# Designing an antibody against an iron-sulphur cluster biosynthesis protein

The target is an iron-sulphur cluster biosynthesis protein from Thermoactinomycetaceae, or possibly one domain of it. The site is a patch of loops and neighbouring strands, rich in charged side chains with a few nonpolar ones among them.

Target sequence: MEVYVTAEAKRVLLKKKPDSEAVLRVASMDEGCGCSADVWFEMNWDLPQETDVRFPAGEGLIVAVDPRSIPAFAPEVIVDYEKERGTFVLKNKNQIFLNHIYI

The binder is an antibody Fv of 229 residues, which starts as: VH: EVQLQQSGPDLVKPGASVKISCKTSGYSFTDSSMHWVKQSHGKSLEWIGGIDLDVDRISYNQKFKDKATMTVDKSSSTGYMELRSLTSEDSAVYYCTRYVQDDYSNGDSYYWGQGTLVTVSS VL: DIQMTQTTSSLSASLGDRVTITCSASQGGSFAVNWYQQKPDGTVKLLIYYVSNLQSGVPSRFSGSGSGTDYSLTISNLEPEDIATYYCQQISIGTRTFGGGTKLEIK

Structure prediction before any mutation:
């Protein structure tokens, strides 16, 4: 799995990073049933966890993904920023996982 | 190996100021944070504040915002904490601590200096 | 801010005992819990980070556990060098709070 943070997204994320310990958590969630119909996505600042897979993006920015979320995003996820809306987007080349992200 | 070396003990008069140094080695100074902790005799540890160098953020415990000023000199990898308007209640051991985050593993760690005794006496 | 309470301020135990030191958070939330050992000479070192992770170089007789509001440090085979005061610390984004400490003495 690869994680790409666009230049504009990185610039905005670094201004918003709350402290040195924070990682940017990118996650897929479910209601415990494991079916795709009940899956949703989240992105926010969080504390790191031992089980995280870390994707460093430079300048102290780390994207953290729980291994259980990786299948939902593989083979790649892009963290992008829509300047006119002031929101982030999680996507790949084929689909948008989550739009209109405020953090 | 990450090491934090603090300045030696100070005996100071009430109303004066003191500046404690914490020189660090063995890590990237700018990808980390430095924090200060107070321990009065027979009492618990109190967080004074910290500097998050990667985001240029300084945070103070509200209790200490009018007492302490934290600064850094990036060129010497040294942090400083100045305590002003000293009273006997400021007599304590002061620690610098440092958080270091690993890029790829869960090798994060919290390092401590040896402590600096400040004694305020008339 | 989240307050951390160590209700036991002093604890006596015999060599070889299993000792458990507890720490309670004033509320649940997204935070980490670290445990520190302060020797009588004032030296402080990290034992456990992020609730249960043993720091490199710390003996395996130390372990951490907990969730929600209740956390603990366990020493499974008490040794003479374990005479110290033990502090829990909560870490949240933007804030840190220590427990009051538990002084461990050996009978």
């Amino acid at each position: 799995m690869e994680v790409y943070v666009t230049a504009e997204a990185k610039r905005v994320l670094l201004k918003k990073k709350p402290d040195s310990e924070a990682v940017l958590r990118v996650a897929s969630m479910d209601e415990g049933c494991g079916c795709s119909a009940d899956v949703w996505f989240e992105m926010n600042w969080d504390l790191p966890q031992e089980t995280d897979v870390r994707f460093p993006a430079g300048e102290g920015l780390i994207v953290a993904v729980d291994p259980r979320s990786i299948p939902a995003f593989a083979p790649e996820v892009i963290v992008d920023y829509e300047k006119e809306r002031g929101t982030f987007v999680l996507k790949n080349k084929n689909q948008i996982f989550l739009n209109h992200i405020y953090i | 190996e990450v090491q934090l070396q603090q300045s030696g003990p100070d005996l100071v008069k009430p109303g004066a100021s003191v500046k404690i140094s914490c020189k660090t080695s063995g890590y990237s100074f700018t990808d980390s944070s430095m924090h200060w902790v107070k321990q009065s005799h027979g009492k618990s540890l109190e967080w004074i504040g910290g500097i998050d160098l990667d985001v240029d953020r300084i945070s103070y415990n509200q209790k200490f915002k009018d007492k302490a000023t934290m600064t850094v000199d990036k060129s010497s990898s040294t942090g400083y904490m100045e305590l002003r308007s000293l009273t006997s209640e400021d007599s304590a051991v002061y620690y610098c601590t440092r958080y270091v985050q690993d890029d790829y593993s869960n090798g994060d760690s919290y390092y401590w200096g040896q402590g600096t005794l400040v004694t305020v006496s008339s | 801010d989240i307050q951390m309470t160590q209700t036991t301020s002093s604890l006596s135990a015999s060599l070889g005992d299993r000792v458990t030191i507890t720490c309670s958070a004033s509320q649940g939330g997204s935070f980490a819990v670290n445990w520190y050992q302060q020797k009588p000479d004032g030296t402080v070192k990290l034992l456990i980070y992020y609730v249960s992770n043993l720091q490199s170089g710390v003996p395996s007789r130390f372990s951490g556990s907990g969730s929600g509001t209740d956390y603990s440090l366990t020493i499974s085979n008490l040794e003479p060098e374990d005479i110290a005061t033990y502090y829990c610390q909560q870490i949240s984004i933007g804030t840190r709070t220590f427990g009051g400490g538990t002084k461990l003495e050996i009978k």

Antibody residues are marked HC for the heavy chain or LC for the light chain, and residues without a prefix belong to the target. Numbering runs sequentially along each chain, without an antibody numbering scheme. Every structure and binding outcome here is a computed prediction, and none comes from an experiment.

The starting antibody reaches the target's K17 to E21 loop, the stretch from W45 to E50, and the strand residues R54, P56 and I62. Each variant is built on the current lead, the best design up to that point.

1. LC A32I enlarges a CDR-L1 alanine that only grazes L47. With this substitution in place, predicted binding is stronger than for the starting design, and the variant becomes the current lead. The isoleucine rests against L47, so the gain probably comes from filling space beside a nonpolar side chain.

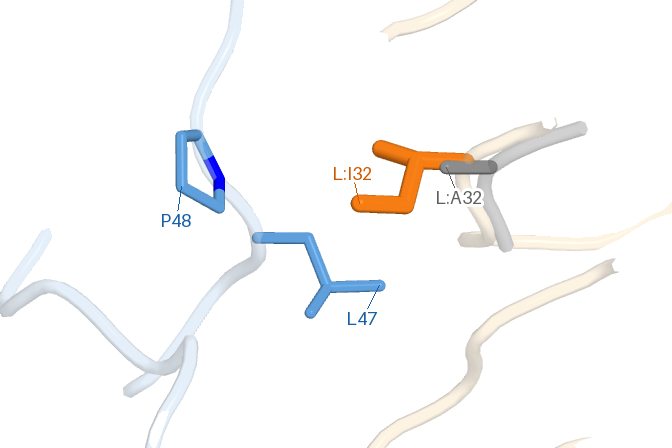
LC A32I beside L47 and P48, with the old side chain in gray, the new one in orange and target residues in blue. Here and below, any dashes link polar atoms that lie close in one sampled model; only those that persist from model to model count as bonds in the text.

2. HC D102Y replaces a CDR-H3 aspartate whose backbone hydrogen-bonds to R54. Here's what it does in the model: it lowers affinity, so the current lead stays. The tyrosine finds no lasting contact, HC Q101 loses its hydrogen bond to the E21 backbone, and HC N106 leaves E50. A backbone bond needs no particular side chain, but a bulky ring may change how the loop sits.

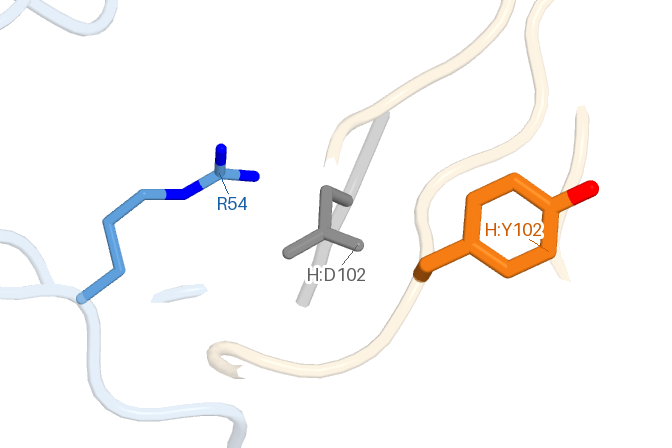
HC D102Y, shown with target residue R54.

3. LC T95R puts arginine in place of a CDR-L3 threonine that lightly brushes D19. The substitution is predicted to make the antibody bind worse, and it is dropped. Although a positive charge near D19 sounds attractive, the arginine settles on no target residue. The contacts offer no clear reason for the decline.

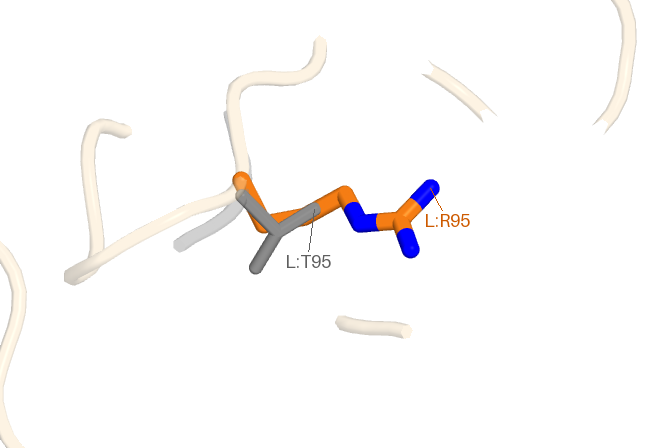
LC T95R, with no target residue near enough to be drawn.

4. HC D102F swaps the aspartate that bonds to R54 through its backbone for phenylalanine. With the current lead as the baseline, it lowers computed affinity and is not kept. The ring has no stable partner, and the links from HC Q101 to E21, HC D103 to P56 and HC N106 to E50 disappear. The resemblance to variant 2 suggests that aromatic bulk, or loss of the aspartate, unsettles CDR-H3 in this pose.

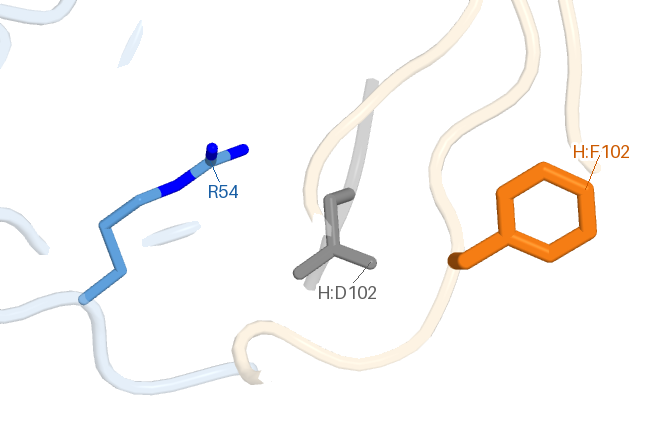
HC D102F, shown with target residue R54.

5. HC Q101F and HC D102E change neighbours in CDR-H3. The glutamine hydrogen-bonds to the E21 backbone and lies against I62, while the aspartate makes its backbone bond to R54. With both in place, modelled binding is far weaker than for the current lead, which stands. The phenylalanine meets R54 and I62, but the glutamate holds on to nothing. CDR-H3 loses its packing on P56 and E50, even as LC I32 gains P48 and LC Y50 bonds to R54. The losses seem to outweigh the gains, though neither substitution can be blamed alone.

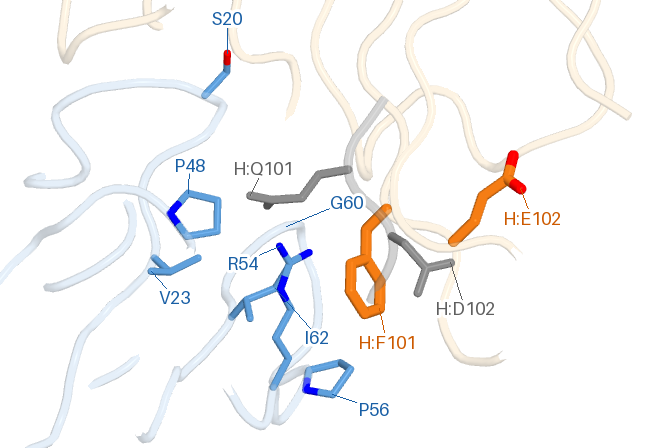
HC Q101F and HC D102E among target residues including S20, R54, P56 and I62.

6. HC Y104N and HC D108E alter a CDR-H3 tyrosine that leans on P56 and an aspartate that forms a salt bridge with R54. Here's what the pair is expected to do: it lowers affinity sharply, so both are discarded. The complex cannot be modelled reliably, leaving the new contacts unknown. Removing a ring from the proline or lengthening the acidic side chain could each contribute.

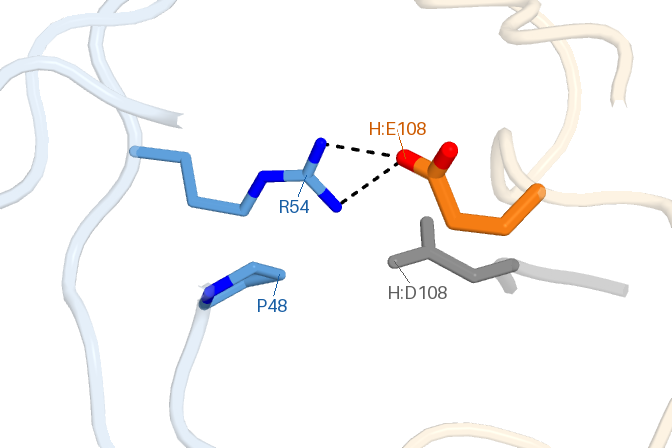
HC D108E, shown with P48 and R54.

7. LC I93V trims a CDR-L3 isoleucine nestled among P18, W45, D46 and L47. The prediction is that this makes the antibody bind worse, and isoleucine stays. Valine reaches only P18, while LC G94 loses its backbone bond to D19 and LC N53 parts from E50. One carbon shorter, the side chain apparently cannot span the gap between the two target segments.

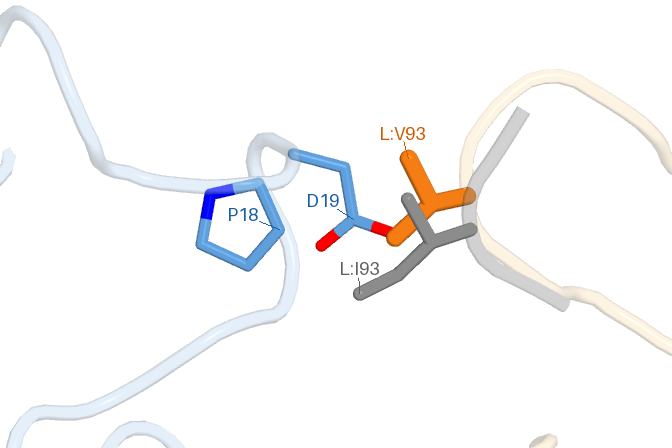
LC I93V near P18 and D19, with the old binder laid onto the new pose.

8. LC S52L and LC I91L replace a CDR-L2 serine at the fringe of E50 and a CDR-L3 isoleucine that sits against E21. Relative to the current lead, they lower predicted affinity and are set aside. LC L52 makes no persistent contact, and LC L91 only skims E21 and L47. Looser packing from leucine's different branching is plausible, but the two effects cannot be separated.

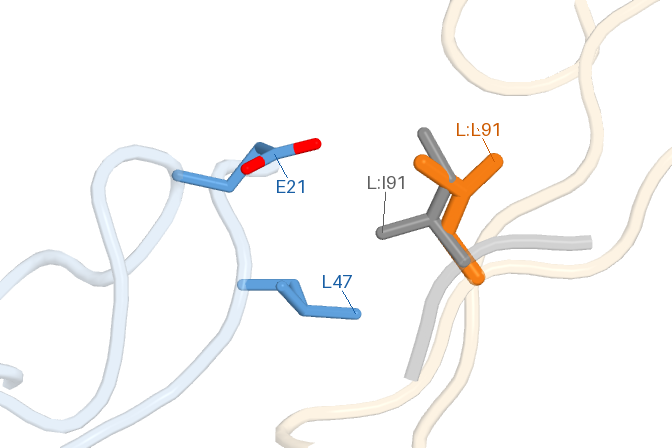
LC I91L, shown with E21 and L47.

9. HC D54V and HC D102Y remove two aspartates. In the current lead, the first lies in CDR-H2 against E59 and G60, and the second bonds to R54 through its backbone. With both in place, predicted binding is far stronger, and this variant becomes the current lead. The pose shifts: HC V54 meets S20, HC V55 gains P18 and D19, and HC R57 forms a salt bridge with D19. HC Y102 has no stable contact, and HC Q101 gives up its E21 bond and I62 packing as HC D103 leaves P56. Since HC D102Y alone is unfavorable in variant 2, the valine appears to make the difference, though it is never tried without the tyrosine. Removing a negative charge near E59 may let CDR-H2 settle against the P18 to S20 stretch.

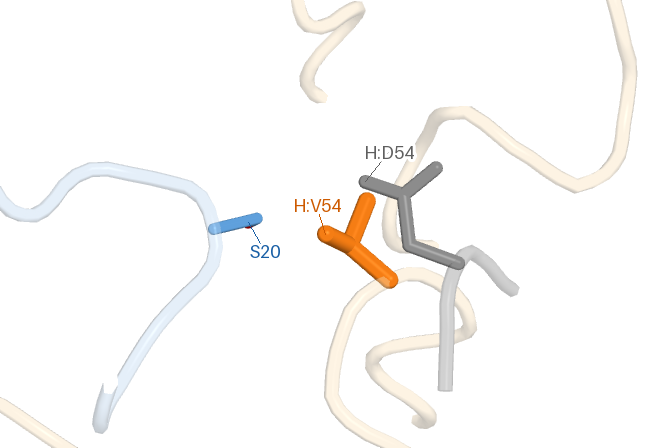
HC D54V beside S20, with the old binder laid onto the new pose.

10. HC Y110F removes the hydroxyl from a CDR-H3 tyrosine that both presses against E21 and hydrogen-bonds to it. Here's its computed effect: affinity falls steeply, so tyrosine is retained. No dependable pose emerges. Because the hydroxyl is the only difference, its bond to E21 is likely an important anchor.

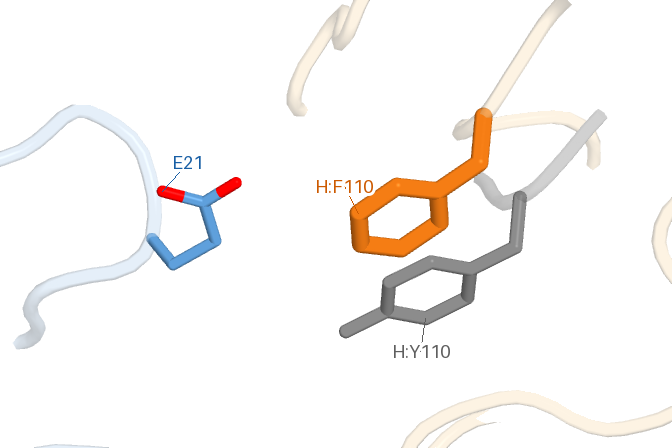
HC Y110F, shown with target residue E21.

11. LC F31L changes a CDR-L1 phenylalanine in glancing contact with L47 and Q49. In the model, this makes the antibody bind far worse, and the current lead is unchanged. Leucine just brushes Q49. The bond from LC S30 to D46 goes, as does packing of LC I32 on E21 and HC Q101 on G60, while HC S105 and HC D108 pick up R54. The ring may help position its neighbours in the loop.

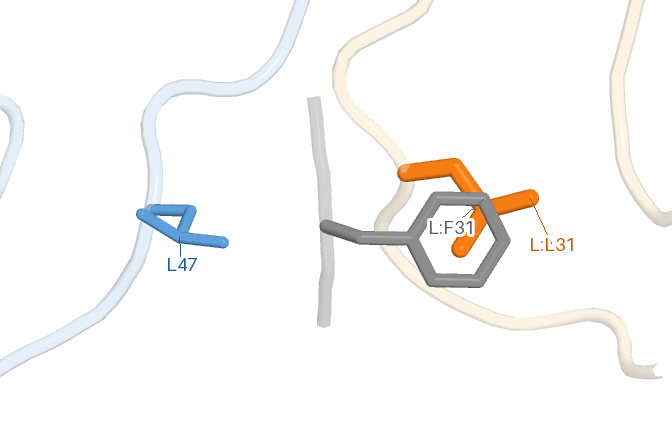
LC F31L, shown with target residue L47.

12. LC I93L moves a branch on the isoleucine that now contacts P18, D19 and L47. Taking the current lead as the baseline, it greatly lowers predicted affinity and is rejected. Leucine touches P18, W45 and L47, but the pose shifts. HC D108 gains a salt bridge to R54, while HC V55 leaves P18, HC R57 loses its D19 salt bridge and HC Q101 loses its bond to K17. Together with variant 7, this suggests that both length and shape matter here.

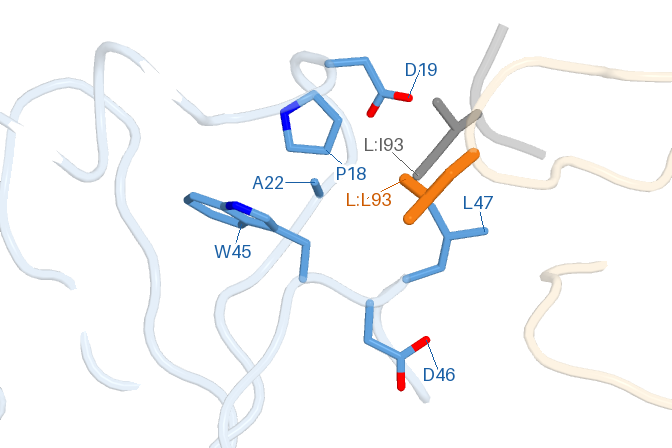
LC I93L among P18, D19, A22, W45, D46 and L47.

13. LC Y50D and LC S92N replace a CDR-L2 tyrosine lying against P48 and R54 and a CDR-L3 serine that scarcely reaches L47. With these in place, binding is expected to be far weaker than for the current lead, so neither is carried forward. The modelled arrangement is too uncertain to read. Trading a broad ring for a short acid near E50 could be costly, but the asparagine may also play a part.

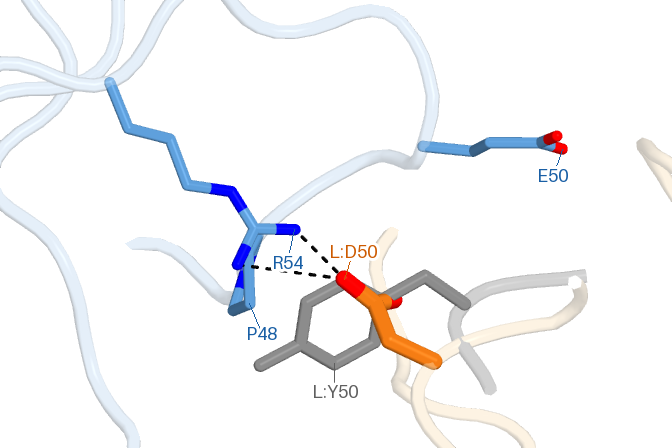
LC Y50D, shown with P48, E50 and R54.

14. HC D52K and HC Y104F change CDR-H2 and CDR-H3 together. The aspartate sits against S20 and hydrogen-bonds to its backbone and side chain, close to the like charge of D19, while the tyrosine now only grazes P56. Here's what the pair does to predicted affinity: it lowers it greatly, and the current lead holds. There is no trustworthy pose to inspect. Lysine could in principle complement D19, but it is long and cannot accept hydrogen bonds as aspartate does. That is a possible cause, although the phenylalanine's share is unknown.

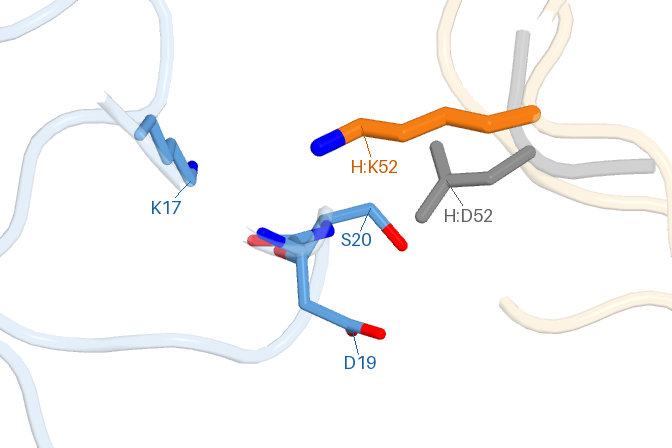
HC D52K near K17, D19 and S20, with the variant laid onto the earlier design's pose.

15. LC F31I puts isoleucine in place of the phenylalanine at the edge of L47 and Q49. This is predicted to make the antibody bind far worse, so phenylalanine remains. Isoleucine makes only faint contact with L47, P48 and Q49, and LC V51 and LC S52 no longer pack against E50. As in variant 11, the losses appear elsewhere, which fits a structural role for the ring.

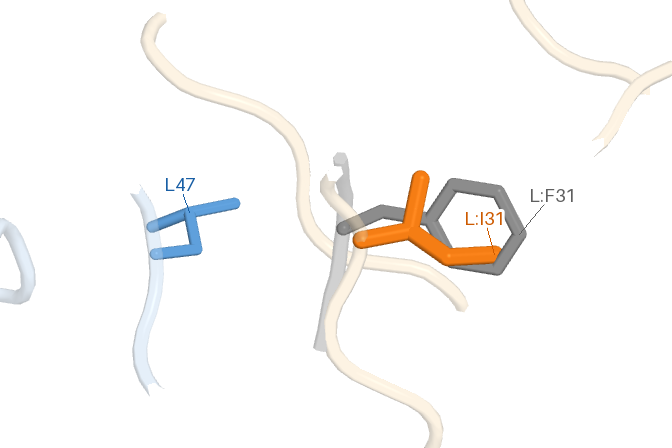
LC F31I, shown with target residue L47.

The best design overall is variant 9, which carries LC A32I, HC D54V and HC D102Y. It is predicted to bind far better than the starting antibody, and its interface is modelled with confidence.

Final sequence: VH: EVQLQQSGPDLVKPGASVKISCKTSGYSFTDSSMHWVKQSHGKSLEWIGGIDLVVDRISYNQKFKDKATMTVDKSSSTGYMELRSLTSEDSAVYYCTRYVQYDYSNGDSYYWGQGTLVTVSS VL: DIQMTQTTSSLSASLGDRVTITCSASQGGSFIVNWYQQKPDGTVKLLIYYVSNLQSGVPSRFSGSGSGTDYSLTISNLEPEDIATYYCQQISIGTRTFGGGTKLEIK

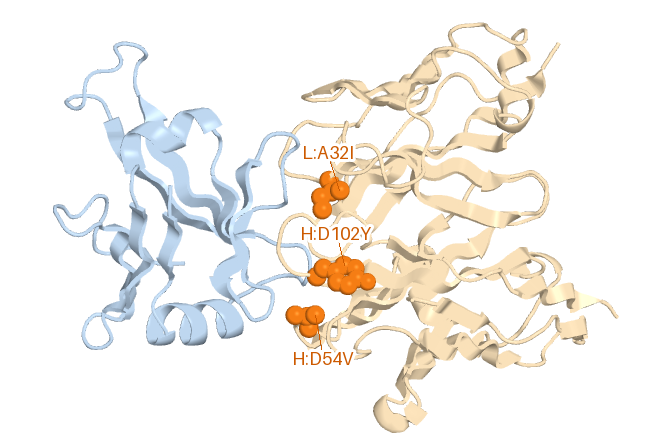
The whole final complex, with the target in pale blue, the binder in pale orange and side chains that differ from the start as orange spheres.

So what does this target want from a binder? Along the K17 to E21 loop, the predictions favor well-placed polar partners: HC D52 for S20, HC R57 for D19 and the P18 backbone, HC Q101 for K17, and both LC R96 and the hydroxyl of HC Y110 for E21. At HC 54 they favor a small nonpolar valine over aspartate, at least alongside HC Y102, which shows no benefit by itself.

Around L47 and P48, they favor closely fitted nonpolar side chains: isoleucine at LC 32, and isoleucine over valine or leucine at LC 93. The aromatic ring at LC 31 is worth keeping despite its light contact. LC Y50 and LC I91 also look useful, though the evidence for them, as for HC D52, comes from paired substitutions.

The predictions argue against stripping hydrogen-bond partners from S20 or E21, and against adding bulk or charge where it finds no partner, as with arginine at LC 95. Even conservative swaps call for care, since one missing hydroxyl or one relocated methyl group can sharply weaken predicted binding.